# Side-chain swaps in a minibinder against a Geobacteraceae response regulator

The target was a response regulator from Geobacteraceae, possibly a single domain of it.

Target sequence: MPEKTILIVDDEEMIRDVSAAMLEELGFATLAAANGPEAIRIFRDKGDGIAGVLLDMSMPIMDGIAVFKELRRIRPDVRVILASGYSEREVAESFGEVGVDGFVQKPFNLESLSAAVRRVVAPGDDMNA

Starting binder sequence: SREEREELYIRLFRRFLERRARRRAAGEDVPDYTETVMRFFGRDAEDFAGSPELRELFEEFRR

Co-folded model of the target and the binder:
């Protein structure tokens, strides 16, 4: 079973590093991007190997919604989890339905990240229990 | 189970220490993770206050 790769997109180095460590403990390989243009470049290069994207909403230069739309243009079936300091309701009120596959509010812990990732990127193999 | 969650968190904090050590060994000026770790895991760490291993890892991490 190949290890699935999550692309982490967040402009804060410490959040990228914490997120990578969490995902590694959950069994994922990781790639990281500090901004929208970097994320898009990595995705064009390695997108076939990227199972999902953990995408910060509020980044300088290119916000997370713009990044999401470009990723979907490149690969329409890409799985995206939006990360935000605001609640999911607050994001929906400000931006409407964005069409992402999942959402986590920052700061997130292992449980909330695991729930989002398992639902969106790696549905559990043992779901019949 | 609670024991399985504790083991997962023990591995996670060891991974944080390993990642920091590798970056410092590579010559990086790794910033202090303490505030970020406490934002993300502080409530979970209090749930495991009875775990000597987690407590020791937190103490080592803060150094």
């Amino acid at each position: 079973m190949p290890e699935k790769t999550i692309l982490i997109v967040d402009d804060e180095e410490m959040i990228r590093d914490v997120s990578a460590a969490m995902l590694e403990e959950l069994g994922f390989a990781t790639l990281a991007a500090a901004n929208g243009p970097e994320a898009i470049r990595i995705f064009r290069d390695k997108g076939d190997g990227i199972a999902g994207v953990l995408l910060d909403m509020s980044m300088p230069i290119m916000d997370g919604i713009a990044v999401f739309k470009e990723l979907r243009r490149i690969r329409p079936d890409v799985r995206v989890i939006l990360a935000s300091g605001y609640s999911e309701r607050e994001v929906a009120e400000s931006f409407g339905e964005v069409g992402v596959d999942g959402f986590v509010q920052k700061p997130f812990n292992l449980e909330s990240l695991s729930a989002a990732v398992r639902r969106v990127v790696a549905p559990g193999d043992d779901m019949n229990a | 189970s609670r024991e399985e969650r504790e083991e997962l968190y023990i591995r996670l904090f060891r991974r944080f220490l390993e990642r920091r050590a590798r970056r410092r060994a590579a010559g990086e000026d790794v910033p202090d993770y303490t505030e970020t770790v406490m934002r993300f895991f502080g409530r979970d760490a209090e749930d495991f206050a009875g775990s000597p291993e987690l407590r020791e890892l937190f103490e080592e991490f803060r150094r």

All structures and binding effects described here were computed, and only experiments could confirm them.

## Step 1: R23→A

R23, in the binder's first helix, formed salt bridges with target E13 and D17. Swapping it for alanine was predicted to be harmless, though without benefit, so the starting design remained the baseline. A23 made no lasting contact, and binder R19 also lost its bridge to target E24. These charge pairs apparently contributed little, perhaps because water competes well for them.

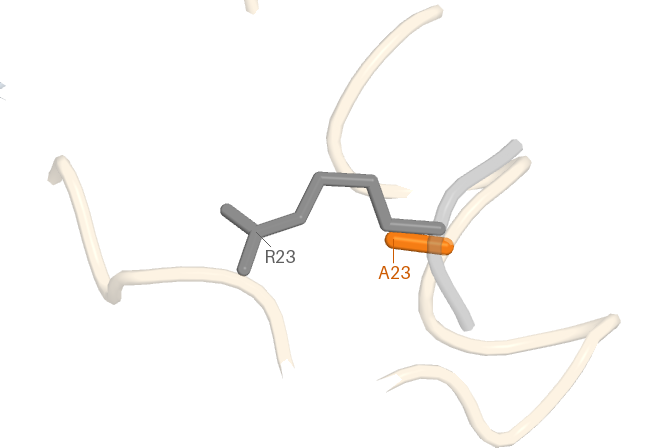
R23→A with the old binder overlaid on the new pose, in the close-up colours of gray for old side chains, orange for new and blue for target residues, none of which is near enough to appear here. The close-ups each come from a single predicted structure, whose polar contacts are dashed; only those that persist from model to model count as bonds in the text.

## Step 2: F41→K

F41, in the binder's second helix, lay against target V18 and M22. The lysine variant scored below the baseline and was dropped. It could not be placed reliably on the target, plausibly because a charged group is costly to bury against two nonpolar side chains.

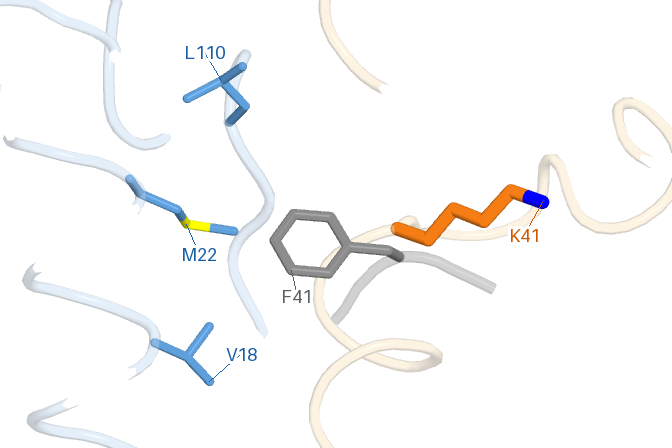
F41→K beside target V18, M22 and L110.

## Step 3: F41→L

The same binder phenylalanine, covering target V18 and M22, was swapped for leucine. The modelled interaction got much stronger, and this design became the baseline. L41 kept M22 and reached target N109 instead of V18, while binder L8 gained contact with target E25. Leucine preserved the site's nonpolar character and may have let the helices settle better, although these modest shifts do not fully explain so large a gain.

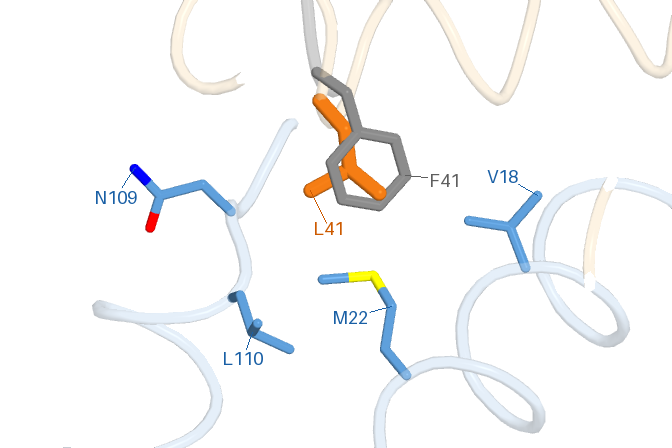
F41→L among target V18, M22, N109 and L110.

## Step 4: D44→M

Binder D44, in the second helix, rested against target N109 and hydrogen-bonded to it. With methionine there, the design was far inferior by the score and was set aside. M44 only grazed N109, and binder L41 lost that residue too. The target loop probably needs a polar partner, which methionine cannot supply.

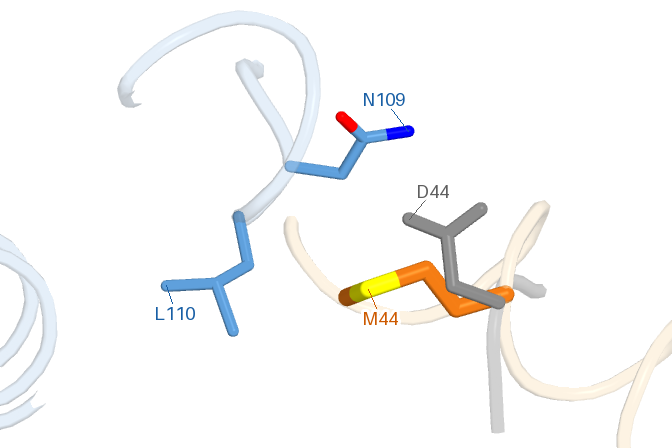
D44→M near target N109 and L110.

## Step 5: L12→I

From the binder's first helix, L12 contacted target A21, M22, E25 and L110. Isoleucine was predicted to be very harmful and was not kept. No dependable binding arrangement emerged. The two residues have the same size, so shape was the likely problem: isoleucine branches next to the backbone and may not fit the space leucine filled.

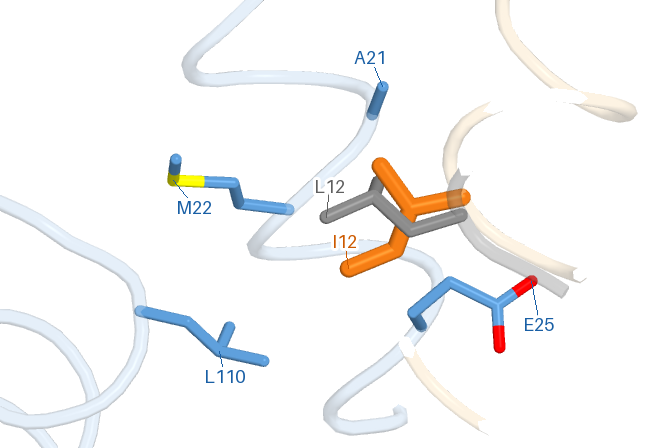
L12→I among target A21, M22, E25 and L110.

## Step 6: Y33→N / F40→Y

Both swaps lay in the binder's second helix. Y33 touched target M14 and D17 and hydrogen-bonded to D17, while F40 nestled among target I15, V18, P107 and F108. The modelled interaction got weaker, leaving the baseline unchanged. N33 retained only M14, whereas Y40 kept all four partners. Either the lost D17 bond or a hydroxyl in a nonpolar site could have been responsible.

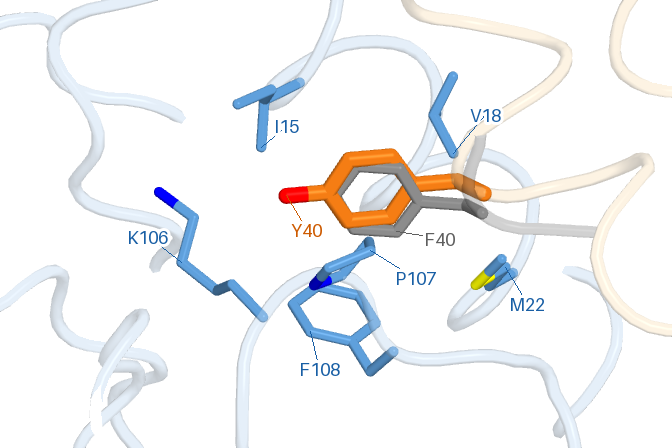
F40→Y with target I15, V18, M22, K106, P107 and F108.

## Step 7: L12→Q / F40→L

Binder L12 met target A21, M22, E25 and L110, and binder F40 met target I15, V18, P107 and F108. The double swap scored far below the baseline and was discarded. Its position on the target was uncertain. One nonpolar anchor had become polar and the other smaller, and either change may have been enough.

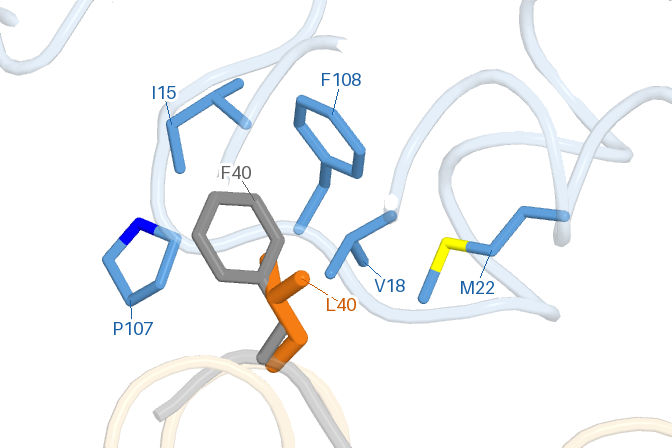
F40→L with target I15, V18, M22, P107 and F108.

## Step 8: R19→V / L41→M

Binder R19, in the first helix, formed a salt bridge with target D17, and binder L41 contacted target M22 and N109. This pair scored about level with the baseline and was not adopted. V19 had no steady partner, M41 kept only M22, and binder Y33 lost its hydrogen bond to D17. Unless the swaps offset each other, those D17 interactions were dispensable and methionine was an adequate nonpolar substitute.

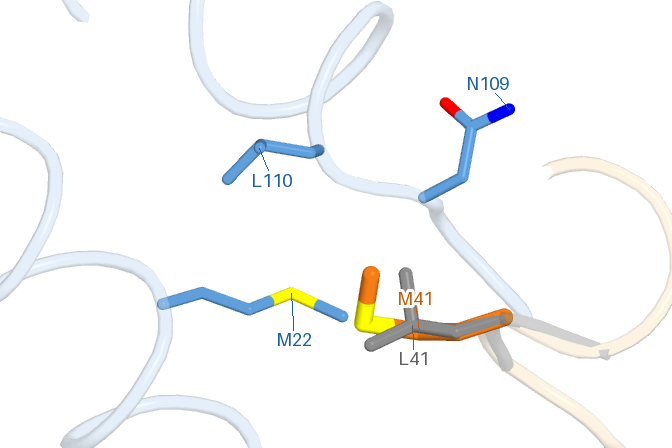
L41→M beside target M22, N109 and L110.

## Step 9: Y9→F

Y9, in the binder's first helix, leaned on target L110. Removing its hydroxyl was predicted to be harmful, so tyrosine stayed. F9 made no persistent contact, and the salt bridge between binder R5 and target E111 disappeared. The hydroxyl may have helped hold this end of the helix in place, although no hydrogen bond was evident in this baseline.

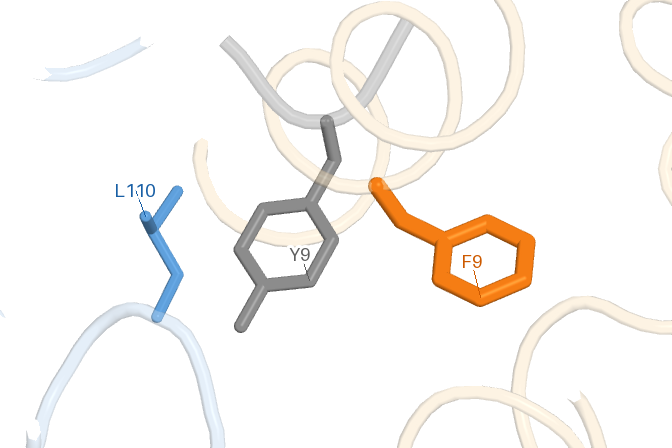
Y9→F next to target L110.

## Step 10: P31→T

P31, at the start of the binder's second helix, had no steady target contact in the baseline. The threonine variant was superior by the score and became the new baseline. T31 also stayed clear of the target, but binder R19 gained a hydrogen bond to the backbone of target D17. The benefit was presumably indirect, perhaps because releasing proline's backbone constraint let the helices adjust.

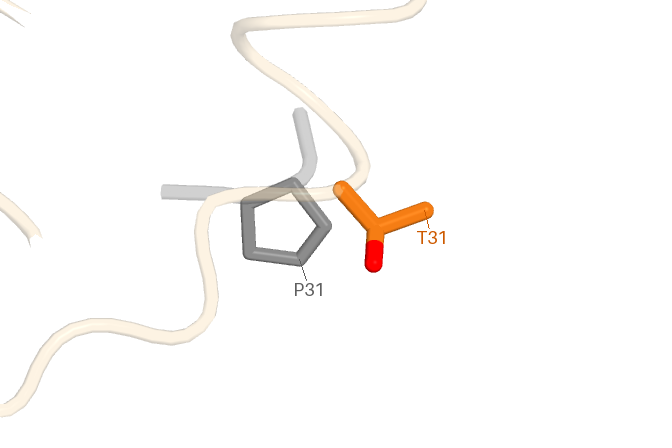
P31→T, with no target residue close enough to be drawn.

## Step 11: Y9→F

This swap was repeated on the T31 baseline, where binder Y9 both touched target L110 and hydrogen-bonded to target E111. The modelled interaction got much weaker, and tyrosine was again retained. F9 held neither partner, and binder L12 and F16 both lost contact with target A21. The heavier penalty was consistent with a hydroxyl that now had a bond to lose.

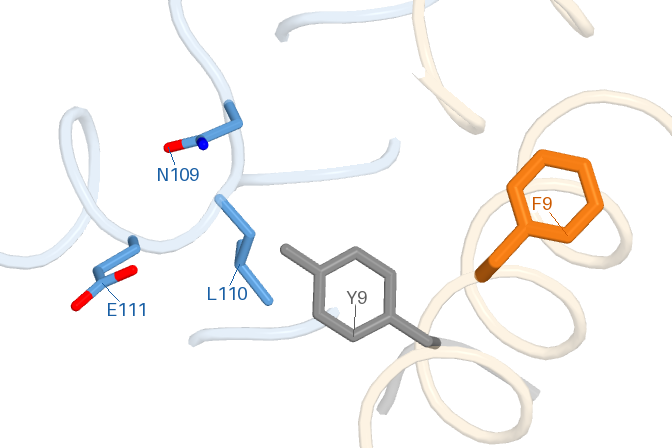
Y9→F near target N109, L110 and E111.

## Step 12: Y9→W / F40→I

Binder Y9 engaged target L110 and E111, while binder F40 sat among target I15, V18, P107 and F108. Together the swaps scored far below the baseline and were rejected. W9 kept L110 but lost the E111 bond. I40 touched only V18 and M22, leaving the target loop at P107 and F108. Both losses plausibly mattered, but their shares could not be separated.

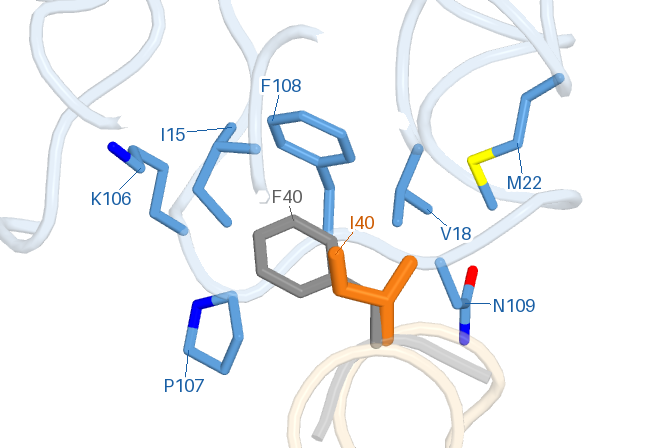
F40→I with target I15, V18, M22 and the loop from K106 to N109.

## Step 13: D32→F / D44→G

In the binder's second helix, D32 only brushed target M14. D44 hydrogen-bonded to target N109 but also lay near the like charge of target E111. The combination was inferior by the score and was not carried forward. F32 settled against M14, while G44 lost N109 and scarcely reached E111. The missing bond and glycine's poor helix propensity may have outweighed any benefit from the new ring.

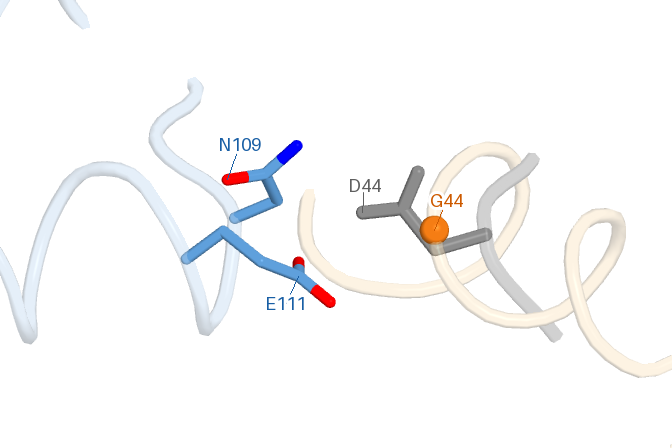
D44→G near target N109 and E111.

## Step 14: L8→A / L41→F

Binder L8, in the first helix, made marginal contact with target E25, L26 and L110, and binder L41 touched target M22 and N109. The pair was predicted to be helpful and became the baseline. A8 sat against E25, and F41 kept both of leucine's partners. Binder Y9 and R15 gained hydrogen bonds to the backbone of target L110 and A21, respectively.

The smaller residue at binder position 8 may have let the first helix sit closer, though neither swap was tested alone on this baseline. Given step 3, the better residue at position 41 seemed to depend on its surroundings.

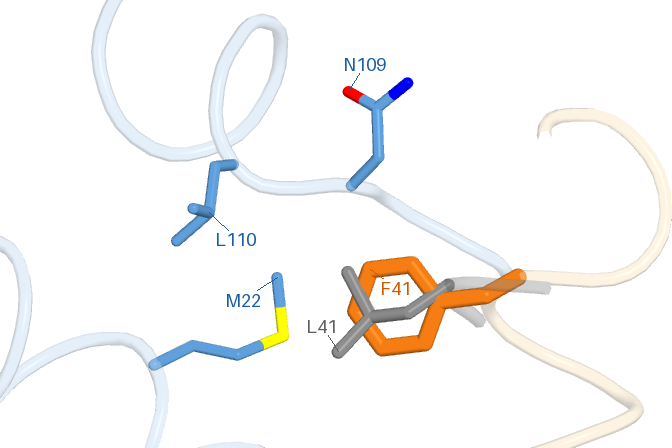
L41→F beside target M22, N109 and L110.

## Step 15: F16→Y

F16, in the binder's first helix, covered target V18 and A21. Tyrosine scored far below the baseline and was dropped. The binder no longer took up a well-defined position. The added hydroxyl probably crowded this nonpolar patch or was buried without a hydrogen-bond partner.

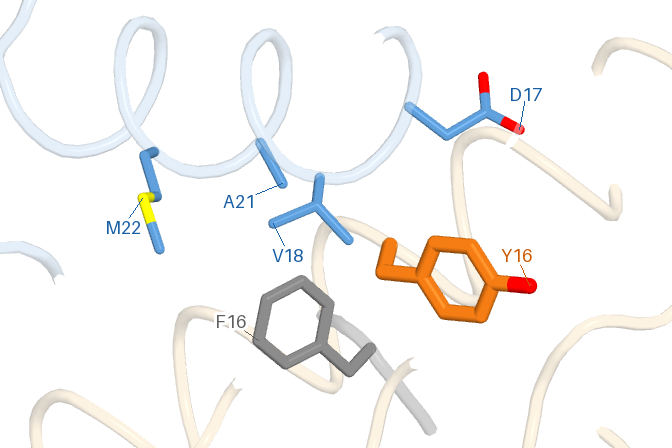
F16→Y with target D17, V18, A21 and M22.

## Step 16: F40→S

Binder F40 now spanned target I15, V18, M22, P107 and F108. With serine, the modelled interaction got much weaker, so phenylalanine stayed. S40 formed a hydrogen bond to the F108 backbone but gave up the ring's nonpolar contacts. One polar bond apparently could not compensate for emptying this site.

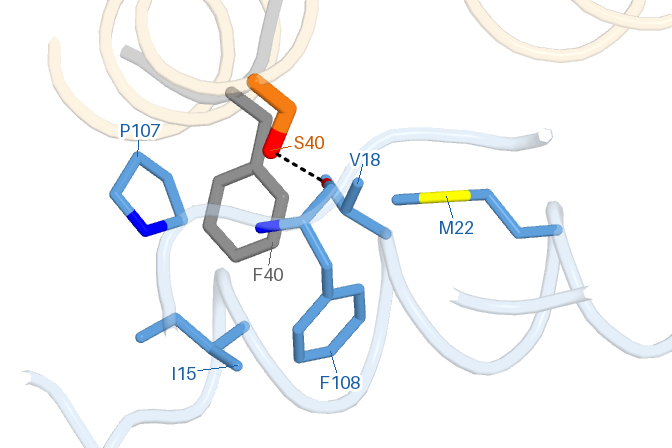
F40→S among target I15, V18, M22, P107 and F108.

## Step 17: R39→E

R39, in the binder's second helix, lay just within reach of target E12, I15 and P107. Reversing its charge was predicted to be harmful, and the baseline stood. E39 kept only a faint contact with P107. Repulsion from the acidic target surface around E12 was a likely cause, even though the arginine had formed no salt bridge.

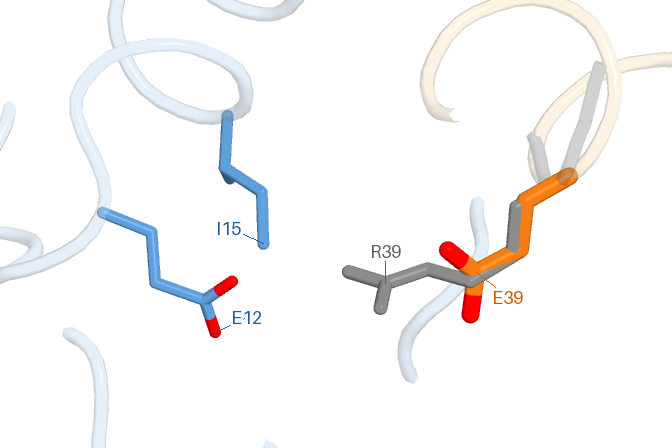
R39→E near target E12 and I15.

## Step 18: E6→L

E6, in the binder's first helix, had no regular contact with the target. The leucine variant was inferior by the score and was not retained. L6 likewise stayed off the target, and binder R15 gained a salt bridge with target E24. The contacts did not explain the decline.

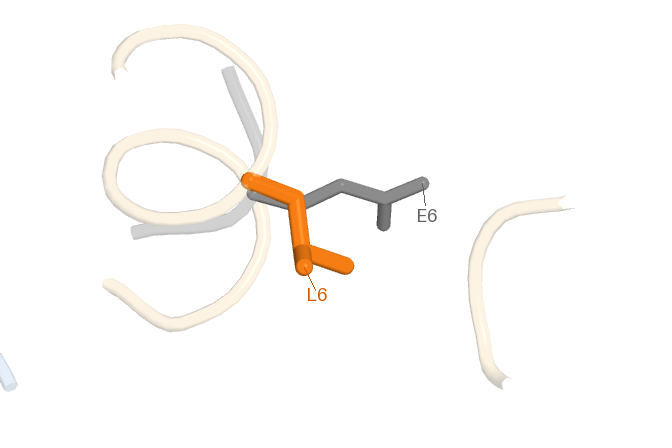
E6→L, with no target residue within drawing range.

## Final design

The best design was the baseline from step 14. It scored far above the start, and its interface was predicted with confidence. It differed only by L8→A and P31→T, since binder position 41 had returned to phenylalanine.

Final binder sequence: SREEREEAYIRLFRRFLERRARRRAAGEDVTDYTETVMRFFGRDAEDFAGSPELRELFEEFRR

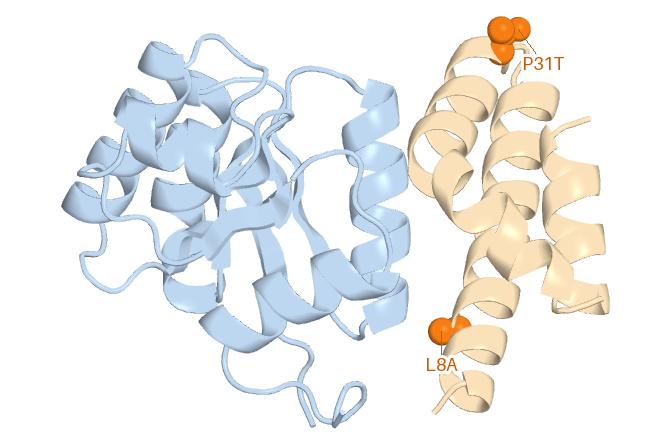
The final complex, with the target in pale blue, the binder in pale orange and the side chains changed from the start as orange spheres.

## What the target wants from a binder

The predictions favored close-fitting nonpolar side chains over target I15, V18, A21, M22, P107, F108 and L110. On the binder, that meant leucine at 12, phenylalanine at 16 and 40, and a nonpolar residue at 41, where leucine or phenylalanine served depending on context. Designs with isoleucine at 12, tyrosine at 16, serine at 40 or lysine at 41 all fared worse.

Among polar contacts, the predictions favored binder Y9, with its hydroxyl available to target L110 and E111, and binder D44 paired with target N109. They preferred arginine to glutamate at binder position 39, near target E12, whereas the salt bridges from binder R19 and R23 appeared more expendable. Threonine at binder position 31 helped without touching the target, and alanine at 8 was favored when introduced together with F41.

The changes to avoid, by these predictions, were reshaping the anchors at binder positions 12, 16 and 40, placing polar groups on the target's nonpolar patch, and removing the hydrogen-bonding groups at binder positions 9 and 44.